The target was a carbohydrate-binding domain-containing protein from Poribacteria bacterium.

Target sequence: MFMCVVSISFAGTWRDDFEDKDTKEWEIFNLNRQVEKWWINDDEAVGEIFEPGFWSLWMTGENNWQFYSVRCVVKLIDEKNDPPYFGLTLHDRGEEGGRYVFYVDYLRGFAVIEKWVANGGSVRQNFVAEKDVWYELNASVQLDPLDEELAVLEFSIKNADRKDGNPLVTLTAQDTDPIDKGQVSLAISNARVRYDNVEISGTNIPNGGPGKPFPVKPHAKLATSWGSIKKY

Starting minibinder sequence: MSYEEFRKRSAEEKLRVLQEKAKELEDEEPEFTERQKKALESLEAFLKTLDKFEDEKELERFFESNPGHVEYLLEIFE

Backbone model:
């Protein structure tokens, strides 16, 4: 069982808490020659784009990352007269085009899952966000365990200051022609937005990132794992 | 035009539809709500920025990446 244990059960976790001020892991992906800024202030990522209808993506990870979850916290700071949008992209193919977008439509009051491809679709559910409030976003793309050609997309939002609260909204969607891999971005439109505590998890995600690891009690986990699998 | 009909068009046709809509709406602006006036400003700024694009692939990428906002712009004037 020595080699199989590594391959069977362990998800990797990549983190950025923006405390080291080093942004080398993140790059602006300029979709449409728009003007945008991303920087670190007070240990938070800040993004800004006010060109109406354009999105700015601040991208990390690798093109071959697949079937993972992303958690972060986000706060809308400023909006212009046009509708602000903010969220995440997953399985983002960059220059090739195509991505899943998990976002808040602030003006119309929706949480949305959307596929940005030719003839892509969306699902949405009522959700009214407040400016200057921290929300925890959770987004994922996973394979259906019973159908390898079916991706299951999930998006939930909760108040970040309510650690034990239920999500304010939860959406799911299914995609029978999935985008099968790609990078992660922080994604905004017509807004100034703050992000923090990015965590990306999945079986194909390497442990790493500049953020501090989530505290784990090694004895409890190792004892459970090794206590269950005694070798003689 | 509904977003369902809009999304089936080529990128150049989509651009033309939005250009024609902005022209049509220009005469109705005094009657708009404040939200509709801001949406018209957004549509006009949108079109001004699209003038930066040099080929149809840039337009295609743009319209693939903005379904929600374009839907909003088509919807707000109905």
């Amino acid at each position: 069982m020595f080699m199989c244990v590594v391959s069977i059960s362990f998800a990797g976790t990549w983190r950025d808490d923006f405390e080291d001020k080093d942004t080398k892991e993140w790059e602006i992906f300029n979709l449409n020659r728009q003007v945008e800024k991303w920087w670190i202030n007070d240990d938070e990522a800040v993004g800004e784009i006010f060109e109406p209808g354009f999105w700015s993506l601040w991208m990390t990870g690798e093109n071959n990352w697949q079937f993972y979850s992303v958690r972060c916290v986000v706060k809308l700071i400023d909006e212009k007269n046009d509708p602000p949008y903010f969220g995440l992209t997953l399985h983002d193919r960059g220059e090739e085009g195509g991505r899943y977008v998990f976002y808040v439509d602030y003006l119309r009051g929706f949480a949305v899952i959307e596929k940005w491809v030719a003839n892509g679709g969306s699902v949405r559910q009522n959700f009214v966000a407040e400016k200057d409030v921290w929300y925890e976003l959770n987004a994922s793309v996973q394979l259906d365990p019973l159908d390898e050609e079916l991706a299951v997309l999930e998006f939930s939002i909760k108040n970040a200051d309510r650690k034990d609260g239920n999500p304010l909204v939860t959406l799911t969607a299914q995609d029978t022609d999935p985008i099968d891999k790609g990078q992660v971005s922080l994604a905004i439109s017509n807004a100034r937005v703050r992000y923090d505590n990015v965590e990306i998890s999945g079986t194909n995600i390497p442990n790493g990132g500049p953020g501090k690891p989530f505290p784990v009690k090694p004895h409890a986990k190792l004892a459970t794992s090794w206590g269950s699998i005694k070798k003689y | 035009m509904s977003y369902e009909e809009f999304r089936k068009r080529s990128a150049e046709e989509k651009l033309r539809v939005l250009q024609e809509k902005a022209k049509e709406l220009e005469d109705e602006e005094p009657e708009f709500t404040e939200r509709q006036k801001k949406a018209l400003e957004s549509l006009e700024a949108f079109l001004k920025t699209l003038d930066k694009f040099e080929d149809e692939k840039e337009l295609e990428r743009f319209f693939e990446s903005n379904p929600g906002h374009v839907e909003y712009l088509l919807e707000i004037f109905e």

However plausible they seem, all structures and binding effects described here were computed, not measured.

## Mutant 1: positions 49 and 69

The replacements Thr49→Asn and His69→Arg, made together in the starting design, were predicted to improve binding. In helix 3, Asn49 kept threonine's contact with target Phe54 and added a hydrogen bond to the backbone of target Pro52. In helix 4, Arg69 lay against target Gly53, Pro83 and Tyr85, as histidine had, but also hydrogen-bonded to Ser189 and the Pro83 backbone. Its length and hydrogen-bond donors probably suited these partners, although neither replacement was tested alone. Both were carried forward.

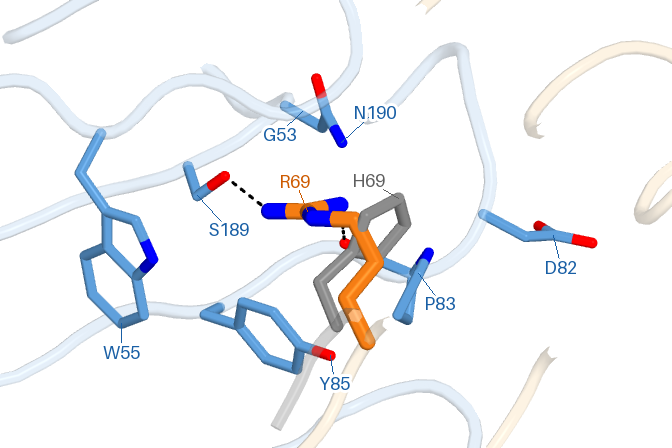
His69→Arg, with the old side chain in gray, the new one in orange and target residues, including Pro83, Tyr85 and Ser189, in blue. The close-ups each come from a single predicted structure, whose polar contacts are dashed; the description keeps to bonds found in a majority of the models.

## Mutant 2: positions 61 and 65

Adding Arg61→Asn and Ser65→Glu gave a far poorer predicted binder than the best design so far. In helix 4, Asn61 lost arginine's salt bridge to target Glu95 and its contacts with target Leu31. Glu65 gained a salt bridge to target Arg99, but the backbone hydrogen bond from Ser65 to target Trp55 disappeared, and binder Phe62 lost contact with target Gly53 and Phe54. The larger residue at 65 may have unseated the helix. The pair was discarded.

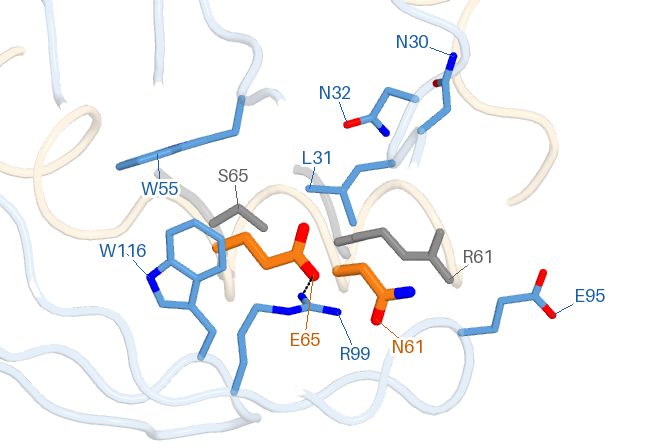
Arg61→Asn and Ser65→Glu with target Leu31, Trp55, Glu95, Arg99 and Trp116.

## Mutant 3: positions 45 and 64

With Ala45→Gly and Glu64→Ile, predicted affinity increased. Removing the methyl group at 45, in helix 3, left little contact with target Pro52. In helix 4, Ile64 gave up glutamate's hydrogen bond to the target Ala118 backbone, stayed against Val117 and Ala118, and also reached Trp116. A hydrophobic side chain seemed a natural match for that nonpolar patch, but the gain could not be assigned to either replacement. Both were kept.

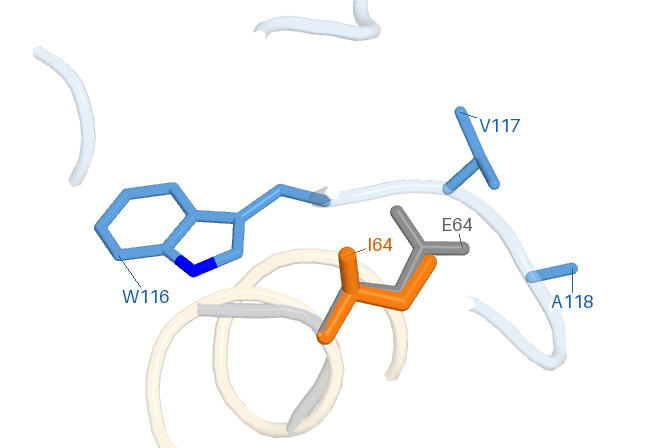
Glu64→Ile beside target Trp116, Val117 and Ala118.

## Mutant 4: positions 45 and 61

Gly45→Val combined with Arg61→His was expected to hurt binding and was dropped. Val45 restored contact with target Pro52, whereas His61 lost arginine's interactions with target Leu31 and Glu95. The hydrogen bond from binder Asn66 to target Trp55 also vanished. These losses, a poor fit of branched valine beside the target loop, or both could have been responsible.

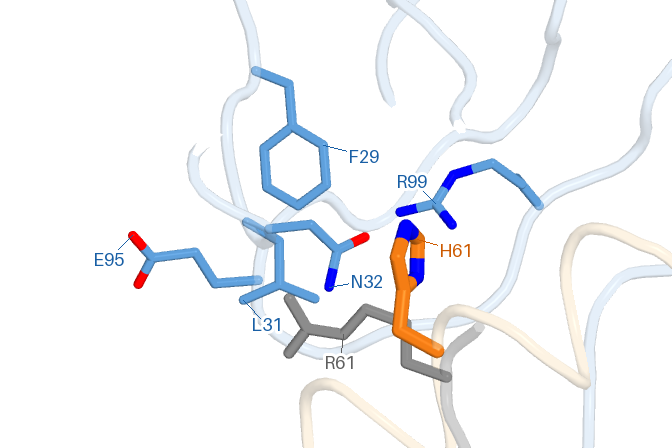
Arg61→His with target Leu31, Asn32 and Glu95.

## Mutant 5: positions 66 and 71

Asn66→Ser and Glu71→Pro, both in helix 4, were predicted to impair binding severely. The shorter Ser66 lost asparagine's hydrogen bonds to target Trp55 and the Gly53 backbone, and Pro71 could not reproduce glutamate's salt bridges to target Arg108 and Arg124. Proline also lacks a backbone amide hydrogen and may have distorted the helix, consistent with binder Gly68 losing its hydrogen bond to target Arg108. Neither replacement was retained.

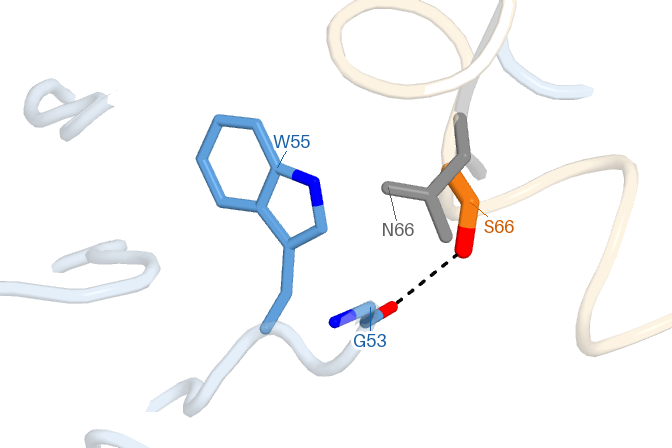
Asn66→Ser beside target Gly53 and Trp55.

## Mutant 6: position 71

Glu71→Asp alone left predicted affinity essentially unchanged. Aspartate, shorter by a methylene group, no longer rested against target Arg108 but preserved the salt bridges to it and to Arg124. Negative charge therefore appeared to matter more than length here. The best design so far kept Glu71.

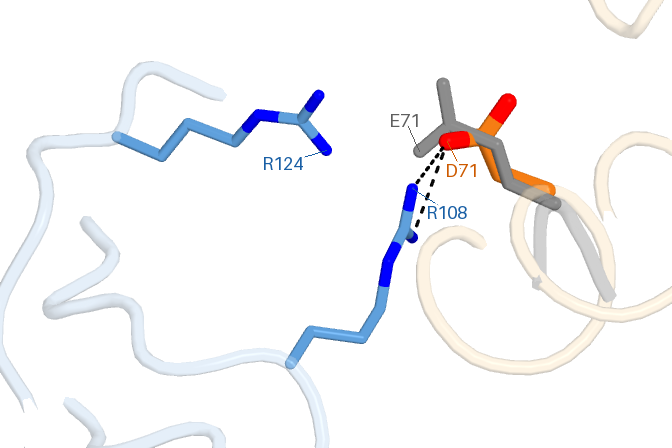
Glu71→Asp with target Arg108 and Arg124.

## Mutant 7: positions 46 and 64

The mutant carrying Phe46→Tyr and Ile64→Asp was neither a better nor a poorer predicted binder. In helix 3, Tyr46 preserved the ring's contacts with target Pro52 and Gly53 and added a hydrogen bond to Asp82. Asp64 only grazed the nonpolar patch that isoleucine had covered. A gain may have offset a loss, or both changes may have mattered little. Neither was adopted.

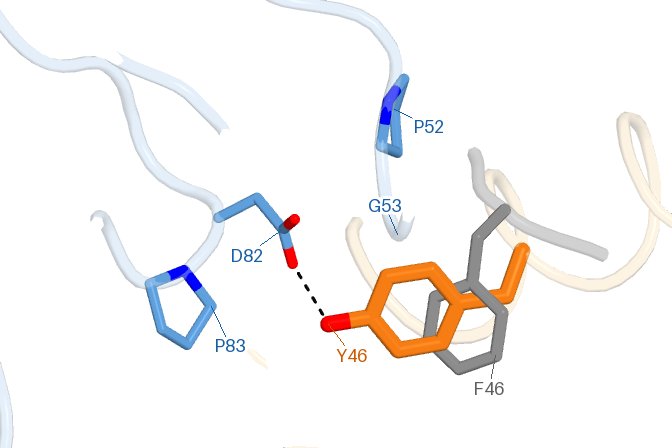
Phe46→Tyr among target Pro52, Gly53, Asp82 and Pro83.

## Mutant 8: position 52

Lys52→Ala, at the end of helix 3, was expected neither to help nor to hurt. Lysine had made only marginal contact with the similarly charged target Arg33, and alanine hydrogen-bonded to that residue through its backbone. Such a bond needs no particular side chain, and the lysine seemed dispensable, but the replacement was not carried forward.

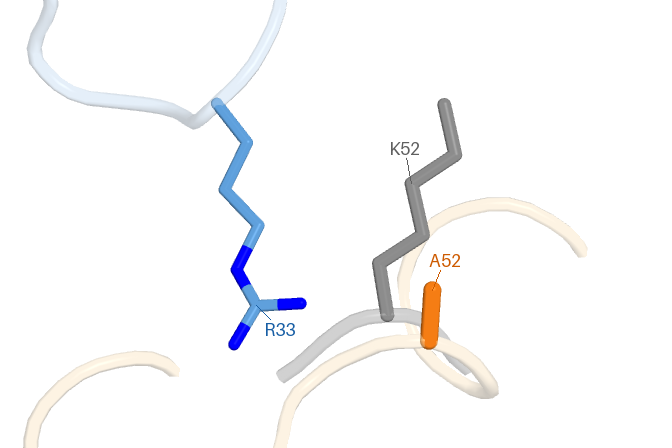
Lys52→Ala next to target Arg33.

## Mutant 9: positions 46 and 61

Predicted affinity held steady after Phe46→Trp and Arg61→Glu. Trp46 remained against target Pro52 and exchanged contact with Gly53 for a hydrogen bond to Asp82. The charge reversal at 61 removed the salt bridge to target Glu95 and most of the contact with Leu31. That bridge thus appeared inessential, though tryptophan might have compensated for it. The pair was set aside.

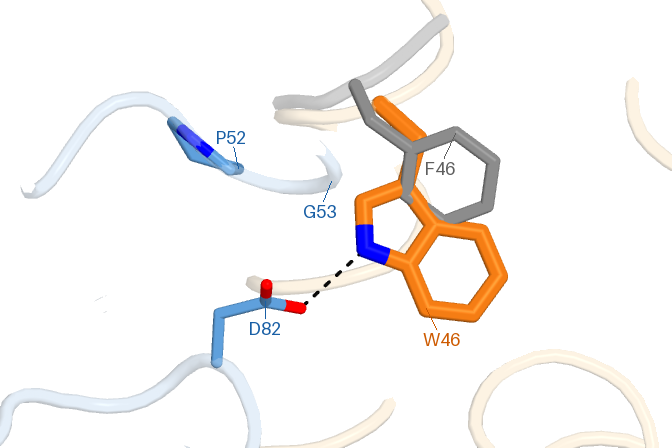
Phe46→Trp with target Pro52, Gly53 and Asp82.

## Mutant 10: positions 65 and 69

Together, Ser65→Trp and Arg69→Leu were predicted to diminish binding greatly and were rejected. In the best design so far, Arg69 formed a salt bridge to target Asp82 and hydrogen bonds to Ser189 and the Pro83 backbone, none of which leucine's side chain could supply. Trp65 spread onto target Phe29, Leu31 and Arg99 but, like Glu65 earlier, lost the backbone hydrogen bond to target Trp55. Binder Asn66 and Gly68 lost hydrogen bonds too. The added bulk apparently could not substitute for this polar network.

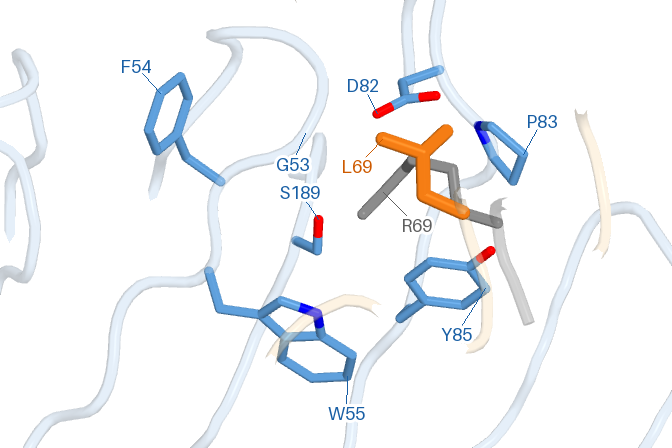
Arg69→Leu among target Gly53, Asp82, Pro83, Tyr85 and Ser189.

## Mutant 11: position 41

Glu41→Gln, in helix 3, made no appreciable difference to predicted binding. Glutamate had hydrogen-bonded to Asn81 in a target loop, while glutamine found no lasting partner. The bond probably contributed little, as is common where water can compete for polar groups. Glu41 stayed.

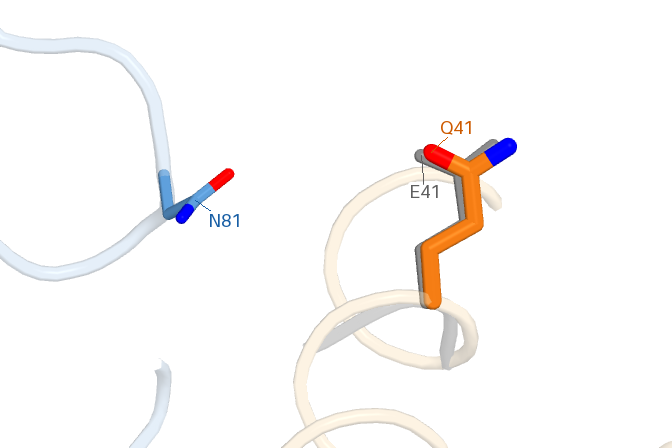
Glu41→Gln near target Asn81.

## Mutant 12: positions 54 and 71

On introducing Glu54→Lys and Glu71→Ile, predicted affinity decreased. In the loop between helices 3 and 4, Lys54 put a positive charge where glutamate had paired with target Arg33. Ile71 abolished the salt bridges to target Arg108 and Arg124. Because the Arg33 bridge had also disappeared in mutant 6 without evident cost, position 71 was the likelier cause. Both glutamates were retained.

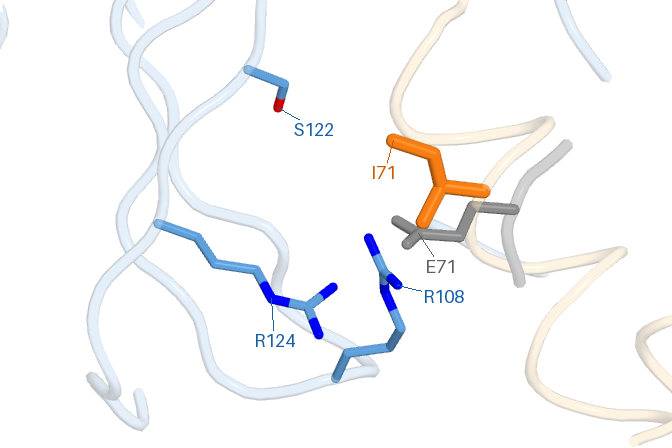
Glu71→Ile with target Arg108, Ser122 and Arg124.

## Mutant 13: positions 45 and 75

Gly45→Trp with Glu75→Tyr produced a poorer predicted binder, which was discarded. Trp45 covered target Glu51, Pro52 and Phe54, but binder Phe46 lost its contacts with that loop and binder Asn49 lost its hydrogen bond to it. The large ring seemed to displace its neighbors. In helix 4, Tyr75 also forfeited glutamate's salt bridge to target Arg108, so either replacement could have contributed.

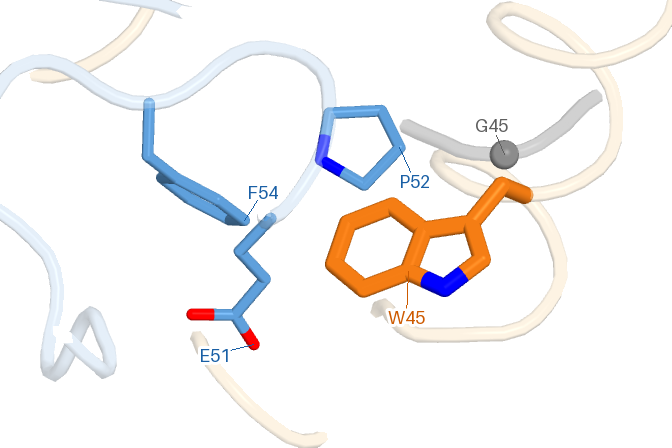
Gly45→Trp beside target Glu51, Pro52 and Phe54.

## Mutant 14: positions 61 and 64

Arg61→Met and Ile64→Leu were predicted to leave binding much as it was. Uncharged Met61 lost the salt bridge to target Glu95, and Leu64 contacted target Val117 but no longer Trp116 or Ala118. The contacts showed no clear compensation, suggesting that neither the bridge nor isoleucine's exact fit was critical. The best design so far was unchanged.

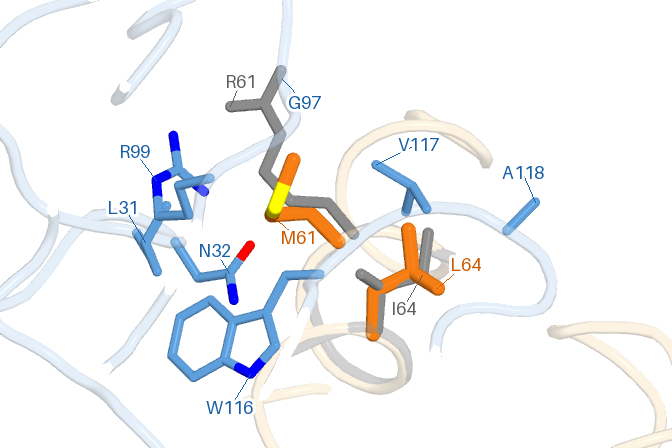
Arg61→Met and Ile64→Leu with target Leu31, Arg99, Trp116, Val117 and Ala118.

## Mutant 15: position 73

Leu73→Tyr, in helix 4, was predicted to boost binding. Leucine had made no persistent contact with the target, whereas tyrosine hydrogen-bonded to target Asp82, already a partner of binder Arg69. The longer, hydroxyl-tipped side chain probably helped by bringing a donor within reach of the carboxylate. The gain came even though binder Asn66 lost its bond to target Trp55. Tyr73 was carried forward.

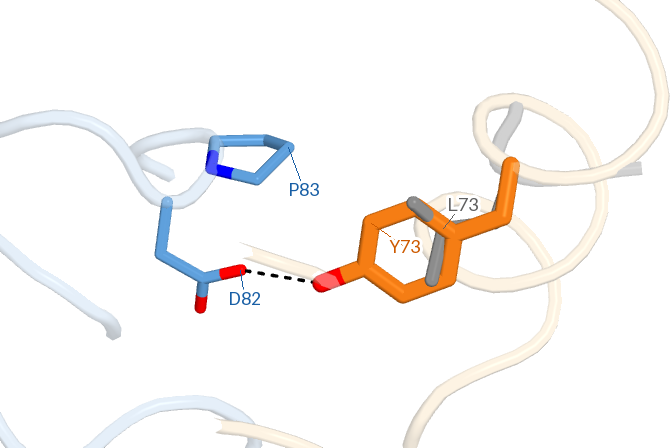
Leu73→Tyr beside target Asp82 and Pro83.

## Mutant 16: positions 9 and 68

With Arg9→Lys and Gly68→Ser, predicted affinity stayed about level. Neither residue at loop position 9 engaged the target consistently. In helix 4, Ser68 preserved glycine's backbone hydrogen bond to target Arg108 and added contact with Tyr85 and a hydrogen bond to Tyr103. A small side chain evidently fitted, but the contacts did not explain the lack of benefit. Neither replacement was kept.

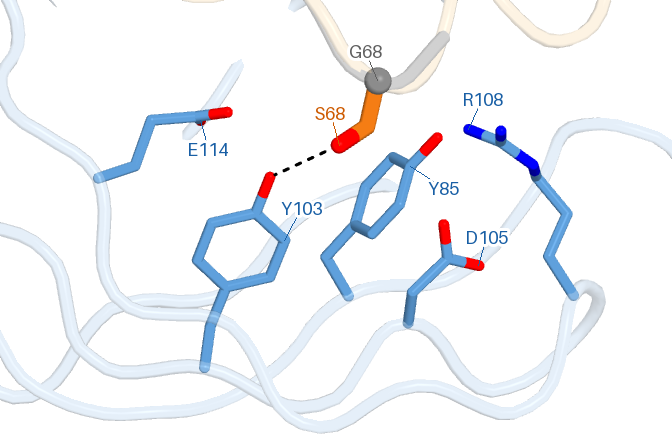
Gly68→Ser among target Tyr85, Tyr103 and Arg108.

## Mutant 17: position 71

Glu71→Asp, now made in the design containing Tyr73, again had little effect on predicted binding and was not adopted. Aspartate gave up close packing with target Arg108 while maintaining the salt bridges to Arg108 and Arg124. These long, flexible arginines could presumably accommodate either acid.

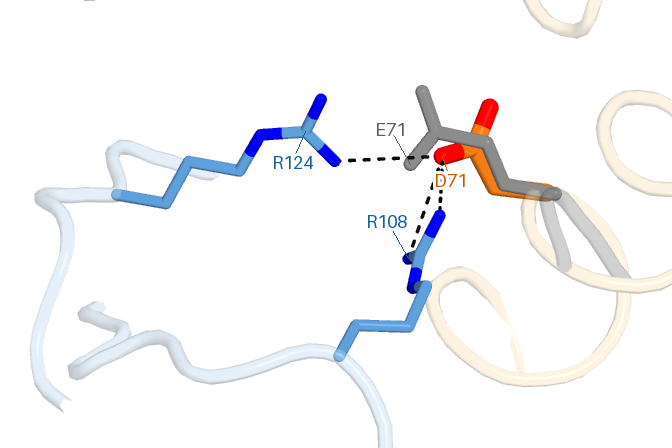
Glu71→Asp beside target Arg108 and Arg124.

## Mutant 18: positions 67 and 71

Pairing Pro67→Ala with Glu71→Asp yielded a predicted binder comparable to the best design so far. In helix 4, Ala67 only brushed target Glu114, against which proline had rested, and Asp71 again held the target arginines. Since aspartate alone had been neutral, the proline ring also seemed to contribute little. Neither replacement was retained.

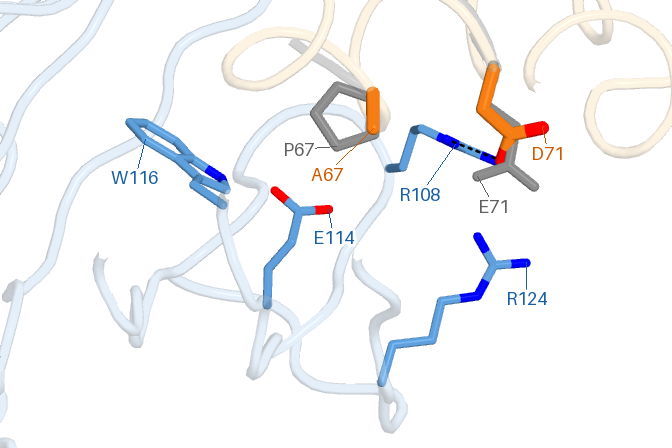
Pro67→Ala and Glu71→Asp with target Arg108, Glu114, Trp116 and Arg124.

## The final design

The best design overall was mutant 15, which carried Ala45→Gly, Thr49→Asn, Glu64→Ile, His69→Arg and Leu73→Tyr. It was a far better predicted binder than the starting design, and its interface was modeled with confidence.

Final sequence: MSYEEFRKRSAEEKLRVLQEKAKELEDEEPEFTERQKKALESLEGFLKNLDKFEDEKELERFFISNPGRVEYYLEIFE

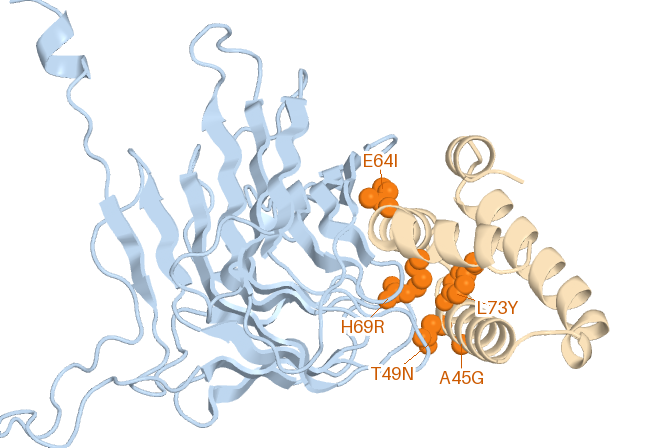
The final complex, with the target in pale blue, the binder in pale orange and side chains that differ from the start as orange spheres.

## What the predictions favored

Helix 4 carried most of the modeled interface. The predictions favored hydrogen-bond donors around target Asp82: tyrosine at binder position 73, the only gain traced to a single replacement, and arginine at 69. They also favored an acid of either length at 71, facing target Arg108 and Arg124, probably supported by binder Glu75. The better predicted binders kept a small serine at 65 and asparagine at 66. Isoleucine at 64 matched the nonpolar patch around target Trp116, although positions 61 and 64 both tolerated alternatives in some pairings.

In helix 3, the favored arrangement against the target's Pro52–Phe54 loop was glycine at 45, an aromatic ring at 46 and asparagine at 49.

The changes to avoid, all inferred from paired replacements, were larger side chains at 45 or 65, a nonpolar residue at 69 and loss of the charge at 71. New contacts were not expected to help when they came at the expense of the central hydrogen bonds and salt bridges.